# Fitting a nanobody to the helices of FliS

The starting nanobody lies against a mostly helical surface of FliS, a flagellar secretion chaperone from Bacillota. Every structure and binding effect described here is computed, not measured.

Target sequence: MSMNANAYKQTYNNAQVMTAPPGELTLMLYNGAIKFLKLAINAMKAKQIEETNKNIQRAQDVISELMCTLNMDVEISKNLMALYDFMNRHLLQANIKKDPALVTEVLDLVEDLRNTWVEVIKVNRSQSAQVANGLA

Starting nanobody: EVQLVESGGGLVKPGGSLRLSCAASGFNFSKHIPFWFRQAPGKEREFVSAIGKDDRKYYADSVKGRFTISRDNAKNSLYLQMNSLRAEDTAVYYCVTFSYENRRLYMYWGQGTLVTVSS

In silico complex, binder last:
Amino acid sequence: MSMNANAYKQTYNNAQVMTAPPGELTLMLYNGAIKFLKLAINAMKAKQIEETNKNIQRAQDVISELMCTLNMDVEISKNLMALYDFMNRHLLQANIKKDPALVTEVLDLVEDLRNTWVEVIKVNRSQSAQVANGLA
Amino acid sequence: EVQLVESGGGLVKPGGSLRLSCAASGFNFSKHIPFWFRQAPGKEREFVSAIGKDDRKYYADSVKGRFTISRDNAKNSLYLQMNSLRAEDTAVYYCVTFSYENRRLYMYWGQGTLVTVSS
């Protein structure tokens, strides 16, 4: 009688786990969004309206590209899509009002998410490089 | 084992209040970014509120001033106080968090709790 089928009890019946980290492109997009959000805040404080518009729009374009990277077959992507959509709408309001506090709210969330992902990406890339070098 | 269980949903009239709870086990809310999301029938999932790493609170424009997110680290619970409820707040509400454990990143979410705002 096989015992291994019953050893894999589902421990997440009222929650789901996604362990796949974002790829290098996704991390580069987070870093790009952070860059443009910081530039937008500086432009807002310097009252440079054209530079503010440009950097807010660049940040929104990067966040839209993050949306395009999502595999909507996974539950985590539904939550990330909702969060990215909020960020783009919040940045629209920030740009209309020229309010750097609203941009800072988006910046803080993006930095928190990026920092959470960075450690996972570094570990996966190091492990993949070690395996490839060993095979070669 | 990590579990998130939402509760406190129900039927309420416009202008009413509800308090949602999310009880967590297997991890500590104080070290993560807890979120509330919602999804109305036929609509895409929507961000509602979050508590950032510095304990700052964030809200979607549609709920700001009416909803209050909080957490109780001693009870390992997340809350959403919803006041001045409107028909457009009708949705299933989800508790969501990130966790970094055993050199891996996880996102956990519960099964949701239904809020219906109707006359």

Numbering runs sequentially along each chain, not by an antibody scheme, and mutations are always in the binder.

The binder's Phe35, Phe37 and Phe47 gather around target Leu83, while its Arg45 forms a salt bridge with target Glu75. The binding loops CDR1 and CDR2 face an acidic stretch of target helix bearing Glu105, Asp108 and Asp112. CDR3 reaches hydrophobic target residues, including Val17, Ile76, Trp117 and Val120.

## The flanks of CDR3

Problem: Would Y100K+M107L make the binder hold FliS more firmly?

Solution: No, less firmly, by prediction. Binder Tyr100 rests on target Val120, whereas Lys100 forms a salt bridge with target Glu119. Leu107 keeps methionine's packing and adds a backbone hydrogen bond to target Gln16. An exposed charge pair may not repay the lost hydrophobic contact, though either mutation could be responsible.

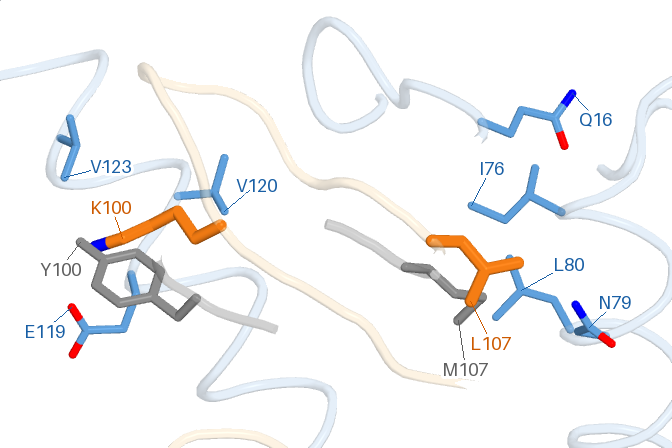
M107L and Y100K near target Ile76, Glu119 and Val120, with old side chains gray, new ones orange and target residues blue. Here and below, any dashes link polar atoms that lie close in one sampled model; the description keeps to bonds found in a majority of the models.

## Around target Asp112

Problem: Is I33D+F98L+Y108T harmful or helpful?

Solution: Very harmful, apparently: no reliable complex is predicted. Binder Ile33 lies against target Asp112, while binder Phe98 and Tyr108 hardly engage FliS. Putting one aspartate beside another could cause repulsion, although that change is not tested alone.

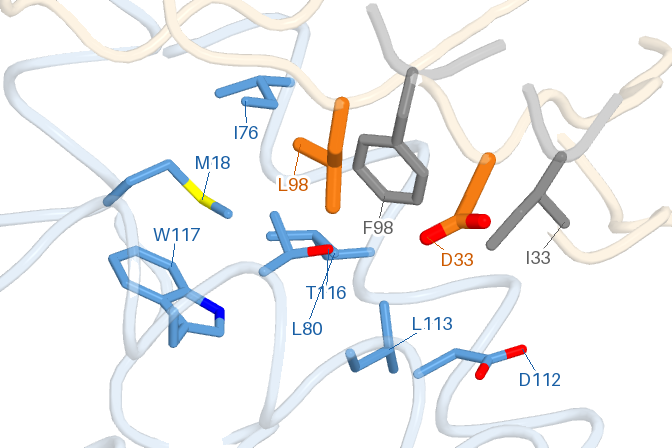
F98L and I33D near target Leu80, Asp112 and Trp117.

Problem: Should I33K+K53H go into affinity maturation?

Solution: No; it sharply undermines predicted binding, leaving the binder's placement uncertain. Binder Ile33 and Lys53 both touch target Asp112, the latter also through a backbone hydrogen bond. Lysine at 33 looks complementary to that acid, but the spot may be too enclosed for a charge.

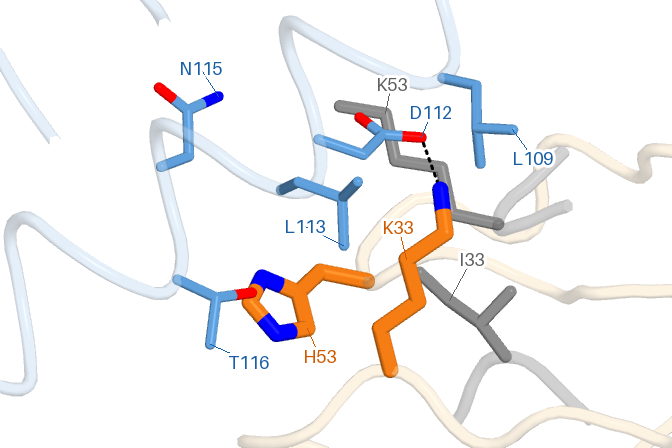
I33K and K53H around target Asp112.

Problem: Where does I33H+K53R+M107L land relative to the best design so far?

Solution: Far below it, with no dependable binding mode predicted. Arginine preserves the positive charge near target Asp112, but Ile33 again gives way to something more polar, making its loss a shared suspect. The starting design stays.

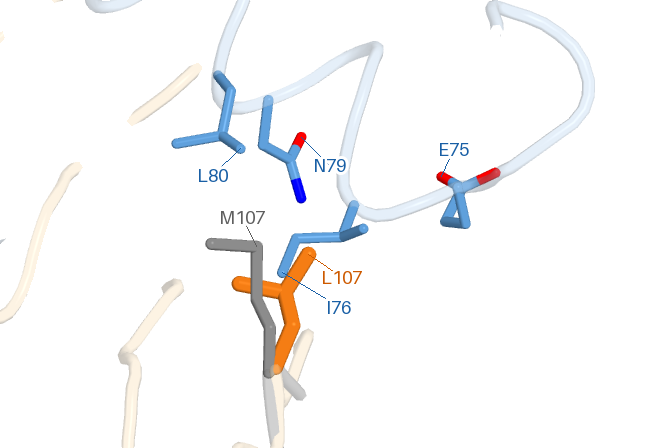
M107L beside target Ile76, Asn79 and Leu80.

## CDR3 and the patch around target Trp117

Problem: With F98L+Y100V+L105P, would the binder grip more firmly?

Solution: Yes, far more firmly in the prediction, and all three mutations carry forward. Binder Phe98 only grazes FliS, but Leu98 packs against target Met18 and Thr116. Val100 retains the contact with target Val120 and adds Thr116. Pro105 keeps leucine's contact with target Trp117, gives up Val120, and gains packing and a backbone hydrogen bond with Met18.

Smaller side chains may let CDR3 settle between the target's helix and its Met18 loop. The credit belongs to the set.

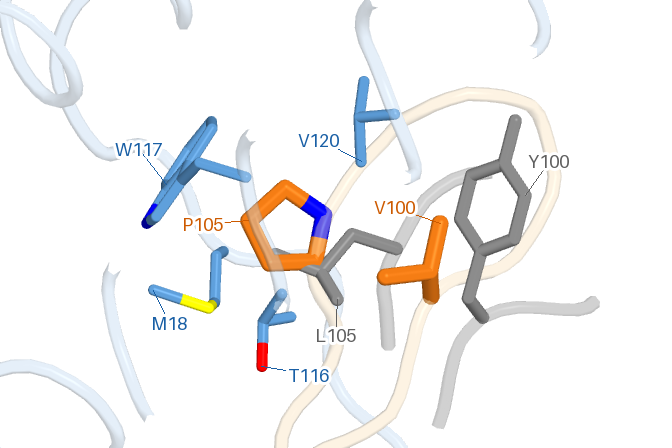
L105P and Y100V near target Met18, Thr116, Trp117 and Val120, with the old binder laid onto the new pose.

## CDR2 and the acidic helix

Problem: Does Y58V+M107F hurt or help?

Solution: Neither, apparently; predicted binding is similar, and the pair is not kept. Val58 preserves tyrosine's contacts with target Glu105 and Leu109, exchanging Asp108 for Phe86. Phe107 still covers target Ile76 and Leu80, exchanging Asn79 for Met18. Both positions seem to tolerate some hydrophobic alternatives.

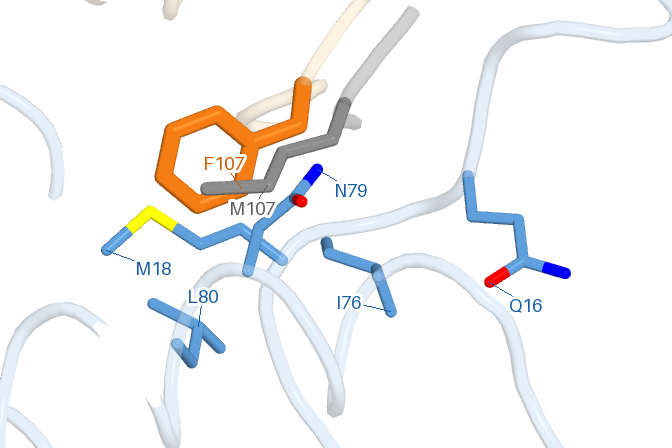
M107F among target Met18, Ile76, Asn79 and Leu80.

Problem: Does R56S+Y58G belong in affinity maturation?

Solution: No; predicted binding falls steeply, and no trustworthy pose emerges. In the best design so far, binder Arg56 forms a salt bridge with target Asp108, and binder Tyr58 covers target Glu105, Asp108 and Leu109. Serine and glycine are probably too small to replace them.

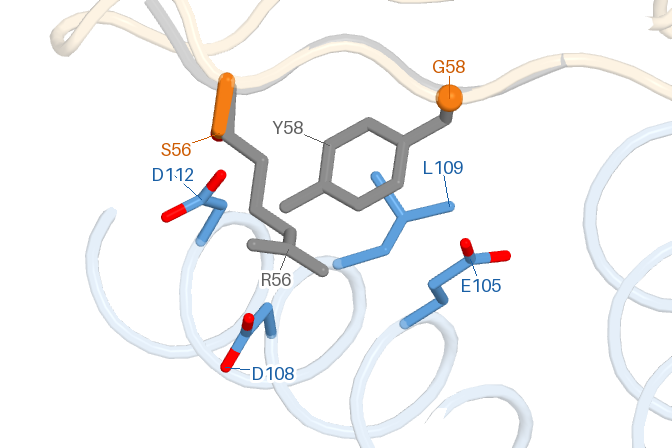
Y58G and R56S near target Glu105, Asp108 and Leu109, with the variant laid onto the earlier pose.

Problem: Where does G52S+K57A+Y58G stand against the best design so far?

Solution: Far below it, without a convincing predicted complex. Binder Gly52 only brushes target Asp112, and binder Lys57 has no steady partner. Losing the Tyr58 side chain is again a plausible cause, though serine could also crowd position 52.

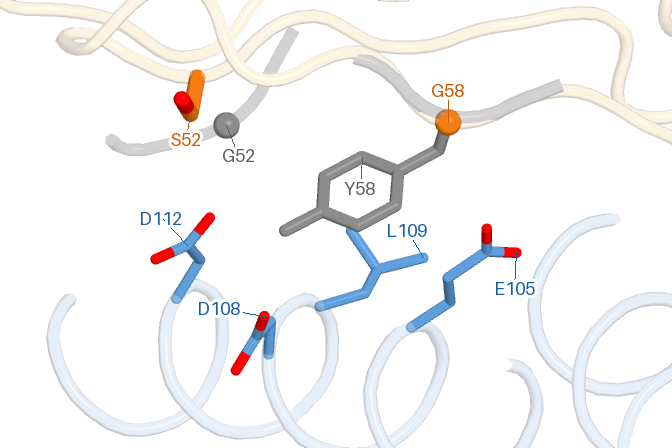
Y58G and G52S near target Leu109 and Asp112, with the variant laid onto the earlier pose.

Problem: Would I33L+G52L+R104S tighten the binder's hold?

Solution: No, the predicted hold is far looser and the pose unresolved. Binder Ile33 and Gly52 both sit by target Asp112, while binder Arg104 skims target Val17. Two leucines may fit poorly against the helix, particularly where glycine took up so little room.

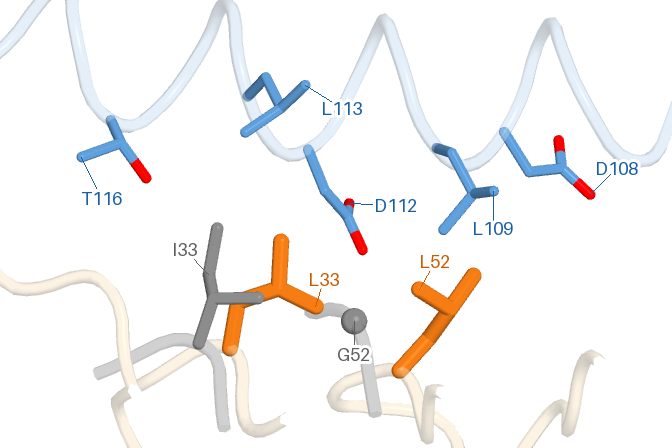
I33L and G52L facing target Leu109, Asp112 and Leu113.

## Across CDR2 and CDR3

Problem: Is R103H+M107I harmful or helpful?

Solution: Very harmful, the prediction suggests. Binder Arg103 hydrogen-bonds to target Asn124 and Gln127, whereas His103 just leans on target Val123. Ile107 trades target Asn79 for Met18. Elsewhere, binder Lys64 loses its salt bridge to target Glu105, and binder Trp109 leaves target Gln16. These scattered losses may reflect a shifted fit, with neither mutation singled out.

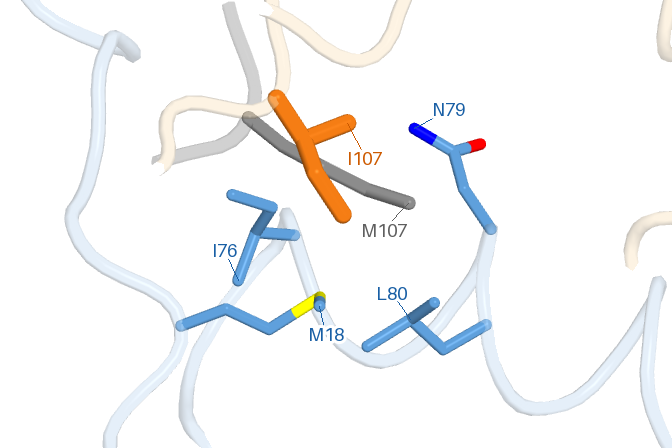
M107I beside target Met18, Ile76, Asn79 and Leu80.

Problem: Should affinity maturation include K53S+D55G+R104P?

Solution: No; it appears to undermine predicted binding severely, with no reliable pose. Binder Lys53 has a backbone hydrogen bond to target Asp112, but binder Asp55 and Arg104 contribute little contact. The contacts hardly explain so large a drop; glycine and proline may alter the loops' shapes.

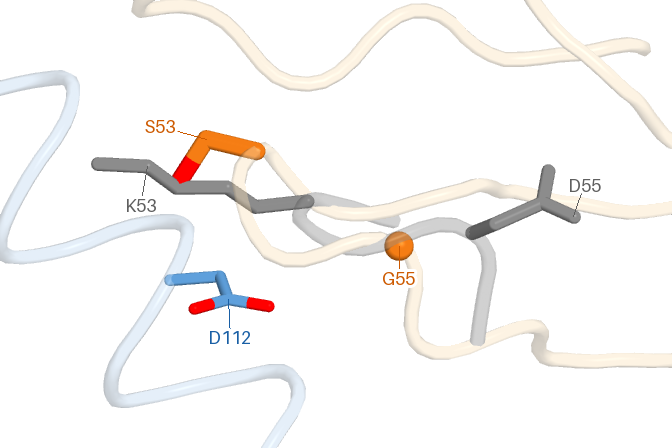
K53S and D55G near target Asp112.

Problem: Where does Y58D+L98T fall relative to the best design so far?

Solution: Far below it, and the predicted placement is uncertain. Aspartate replaces a ring lying against target Glu105, Asp108 and Leu109, inviting repulsion from both acids. Threonine shortens the side chain that reaches target Met18 and Thr116. Either could be costly.

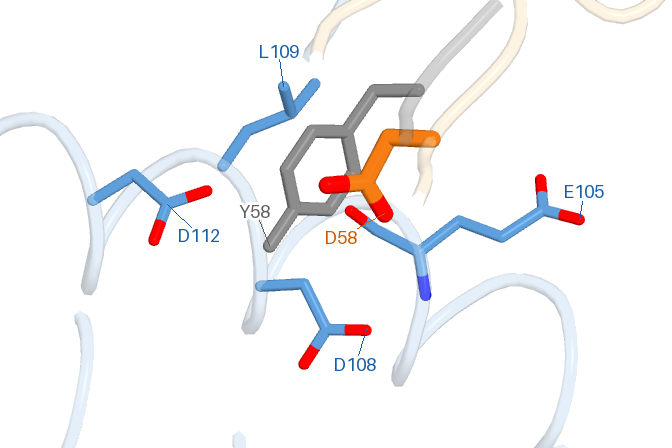
Y58D facing target Glu105, Asp108 and Leu109.

Problem: Would the binder hold on more firmly with R56N+P105I+Y106T?

Solution: No, about as firmly as before by prediction, so the variant is not kept. Asn56 loses the salt bridge to target Asp108, and Thr106 loses the packing on target Gln16 and Val17. Ile105 lacks the backbone bond to target Met18 but adds contacts with Thr116 and Val120. That broader packing may offset the losses.

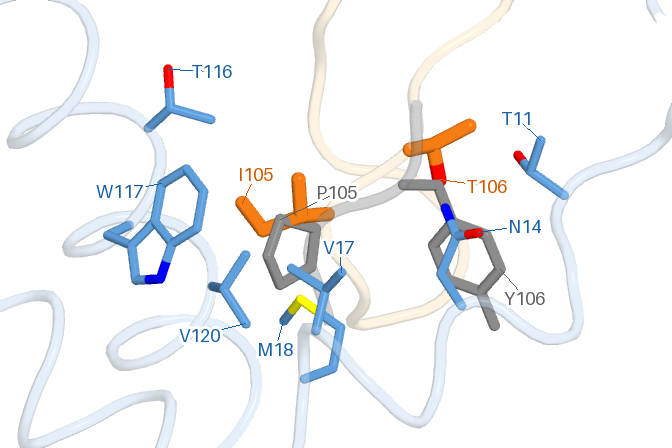
P105I and Y106T near target Val17, Met18, Trp117 and Val120.

## Around target Thr116

Problem: Is L98I+V100W a help or a hindrance?

Solution: A large hindrance to predicted binding, apparently. Ile98 loses leucine's contacts with target Met18 and Thr116, merely brushing Leu80 and Leu113. Trp100 adds target Trp117 to valine's contacts, but binder Lys53 loses its bond to target Asp112. Branching near the backbone at 98, or bulk at 100, may spoil the fit.

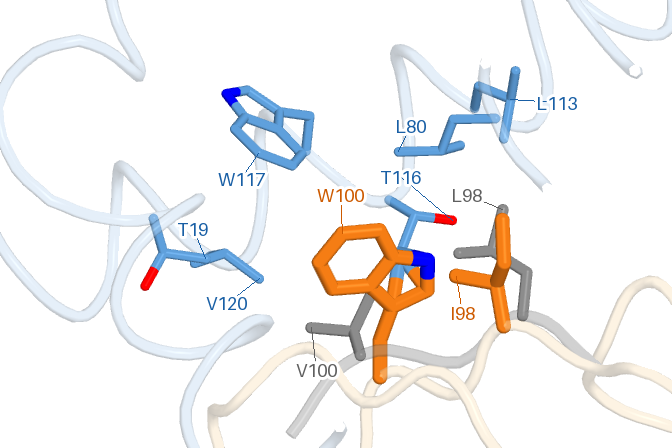
V100W and L98I near target Leu113, Thr116, Trp117 and Val120, with the old binder laid onto the new pose.

Problem: Should K53Y+V100Y+Y106F go into affinity maturation?

Solution: Optional; predicted binding seems unaffected, and the set is left out. Tyr53 replaces the backbone bond to target Asp112 with packing on Asp112 and Asn115 and a hydrogen bond to Thr116. Tyr100 keeps target Val120 but exchanges Thr116 for Glu119. Phe106 keeps target Val17 and loses Gln16. Gains and losses plausibly cancel.

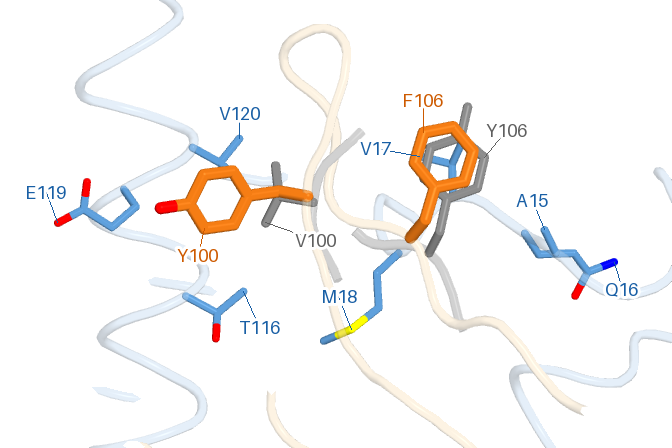
Y106F and V100Y near target Val17, Glu119 and Val120.

Problem: Where does R103G+P105N land relative to the best design so far?

Solution: Above it in predicted binding, and both mutations are kept. Asn105 preserves proline's backbone bond to target Met18 and its packing on Met18 and Trp117, while adding a hydrogen bond to Thr116. Gly103 gives up arginine's bonds to target Asn124 and Gln127, so those appear dispensable here. The new polar partner, a more flexible loop, or both may explain the gain.

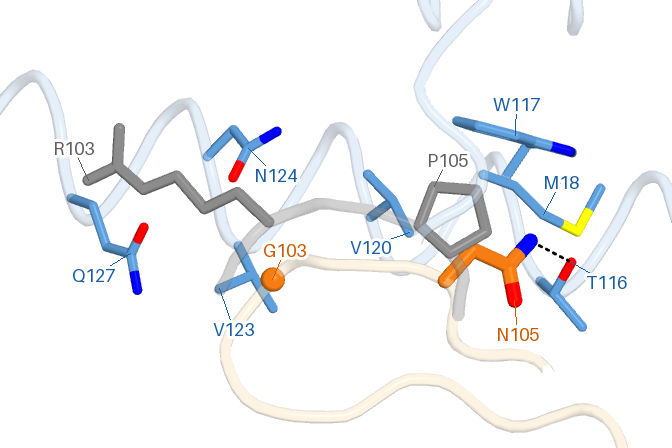
P105N and R103G near target Met18, Thr116, Asn124 and Gln127.

## What FliS wants from a binder

The best design overall carries F98L+Y100V+R103G+L105N. It is predicted to bind far better than the start, with a confidently modelled interface.

Final sequence: EVQLVESGGGLVKPGGSLRLSCAASGFNFSKHIPFWFRQAPGKEREFVSAIGKDDRKYYADSVKGRFTISRDNAKNSLYLQMNSLRAEDTAVYYCVTLSVENGRNYMYWGQGTLVTVSS

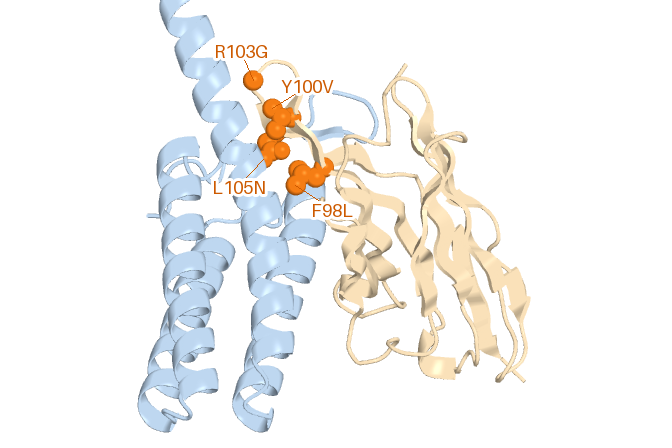
The final complex, with FliS pale blue, the binder pale orange and side chains that differ from the start as orange spheres.

The predictions favor a compact CDR3: leucine at 98 against target Met18, a hydrophobe such as valine at 100 against target Val120, and asparagine at 105 linking target Met18 and Thr116, alongside glycine at 103. Methionine or phenylalanine suits binder position 107, over target Ile76 and Leu80.

Along the acidic helix, they favor keeping binder Ile33, a tiny Gly52 and a side chain at 58 that covers target Leu109. The binder's Phe35, Phe37, Phe47 and Arg45 make contacts in both the starting and final designs, but are never varied.

The predictions disfavor variants with polar residues at 33, glycine or aspartate at 58, isoleucine or threonine at 98, or isoleucine at 107. Because every variant combines mutations, these preferences for individual positions remain inferences.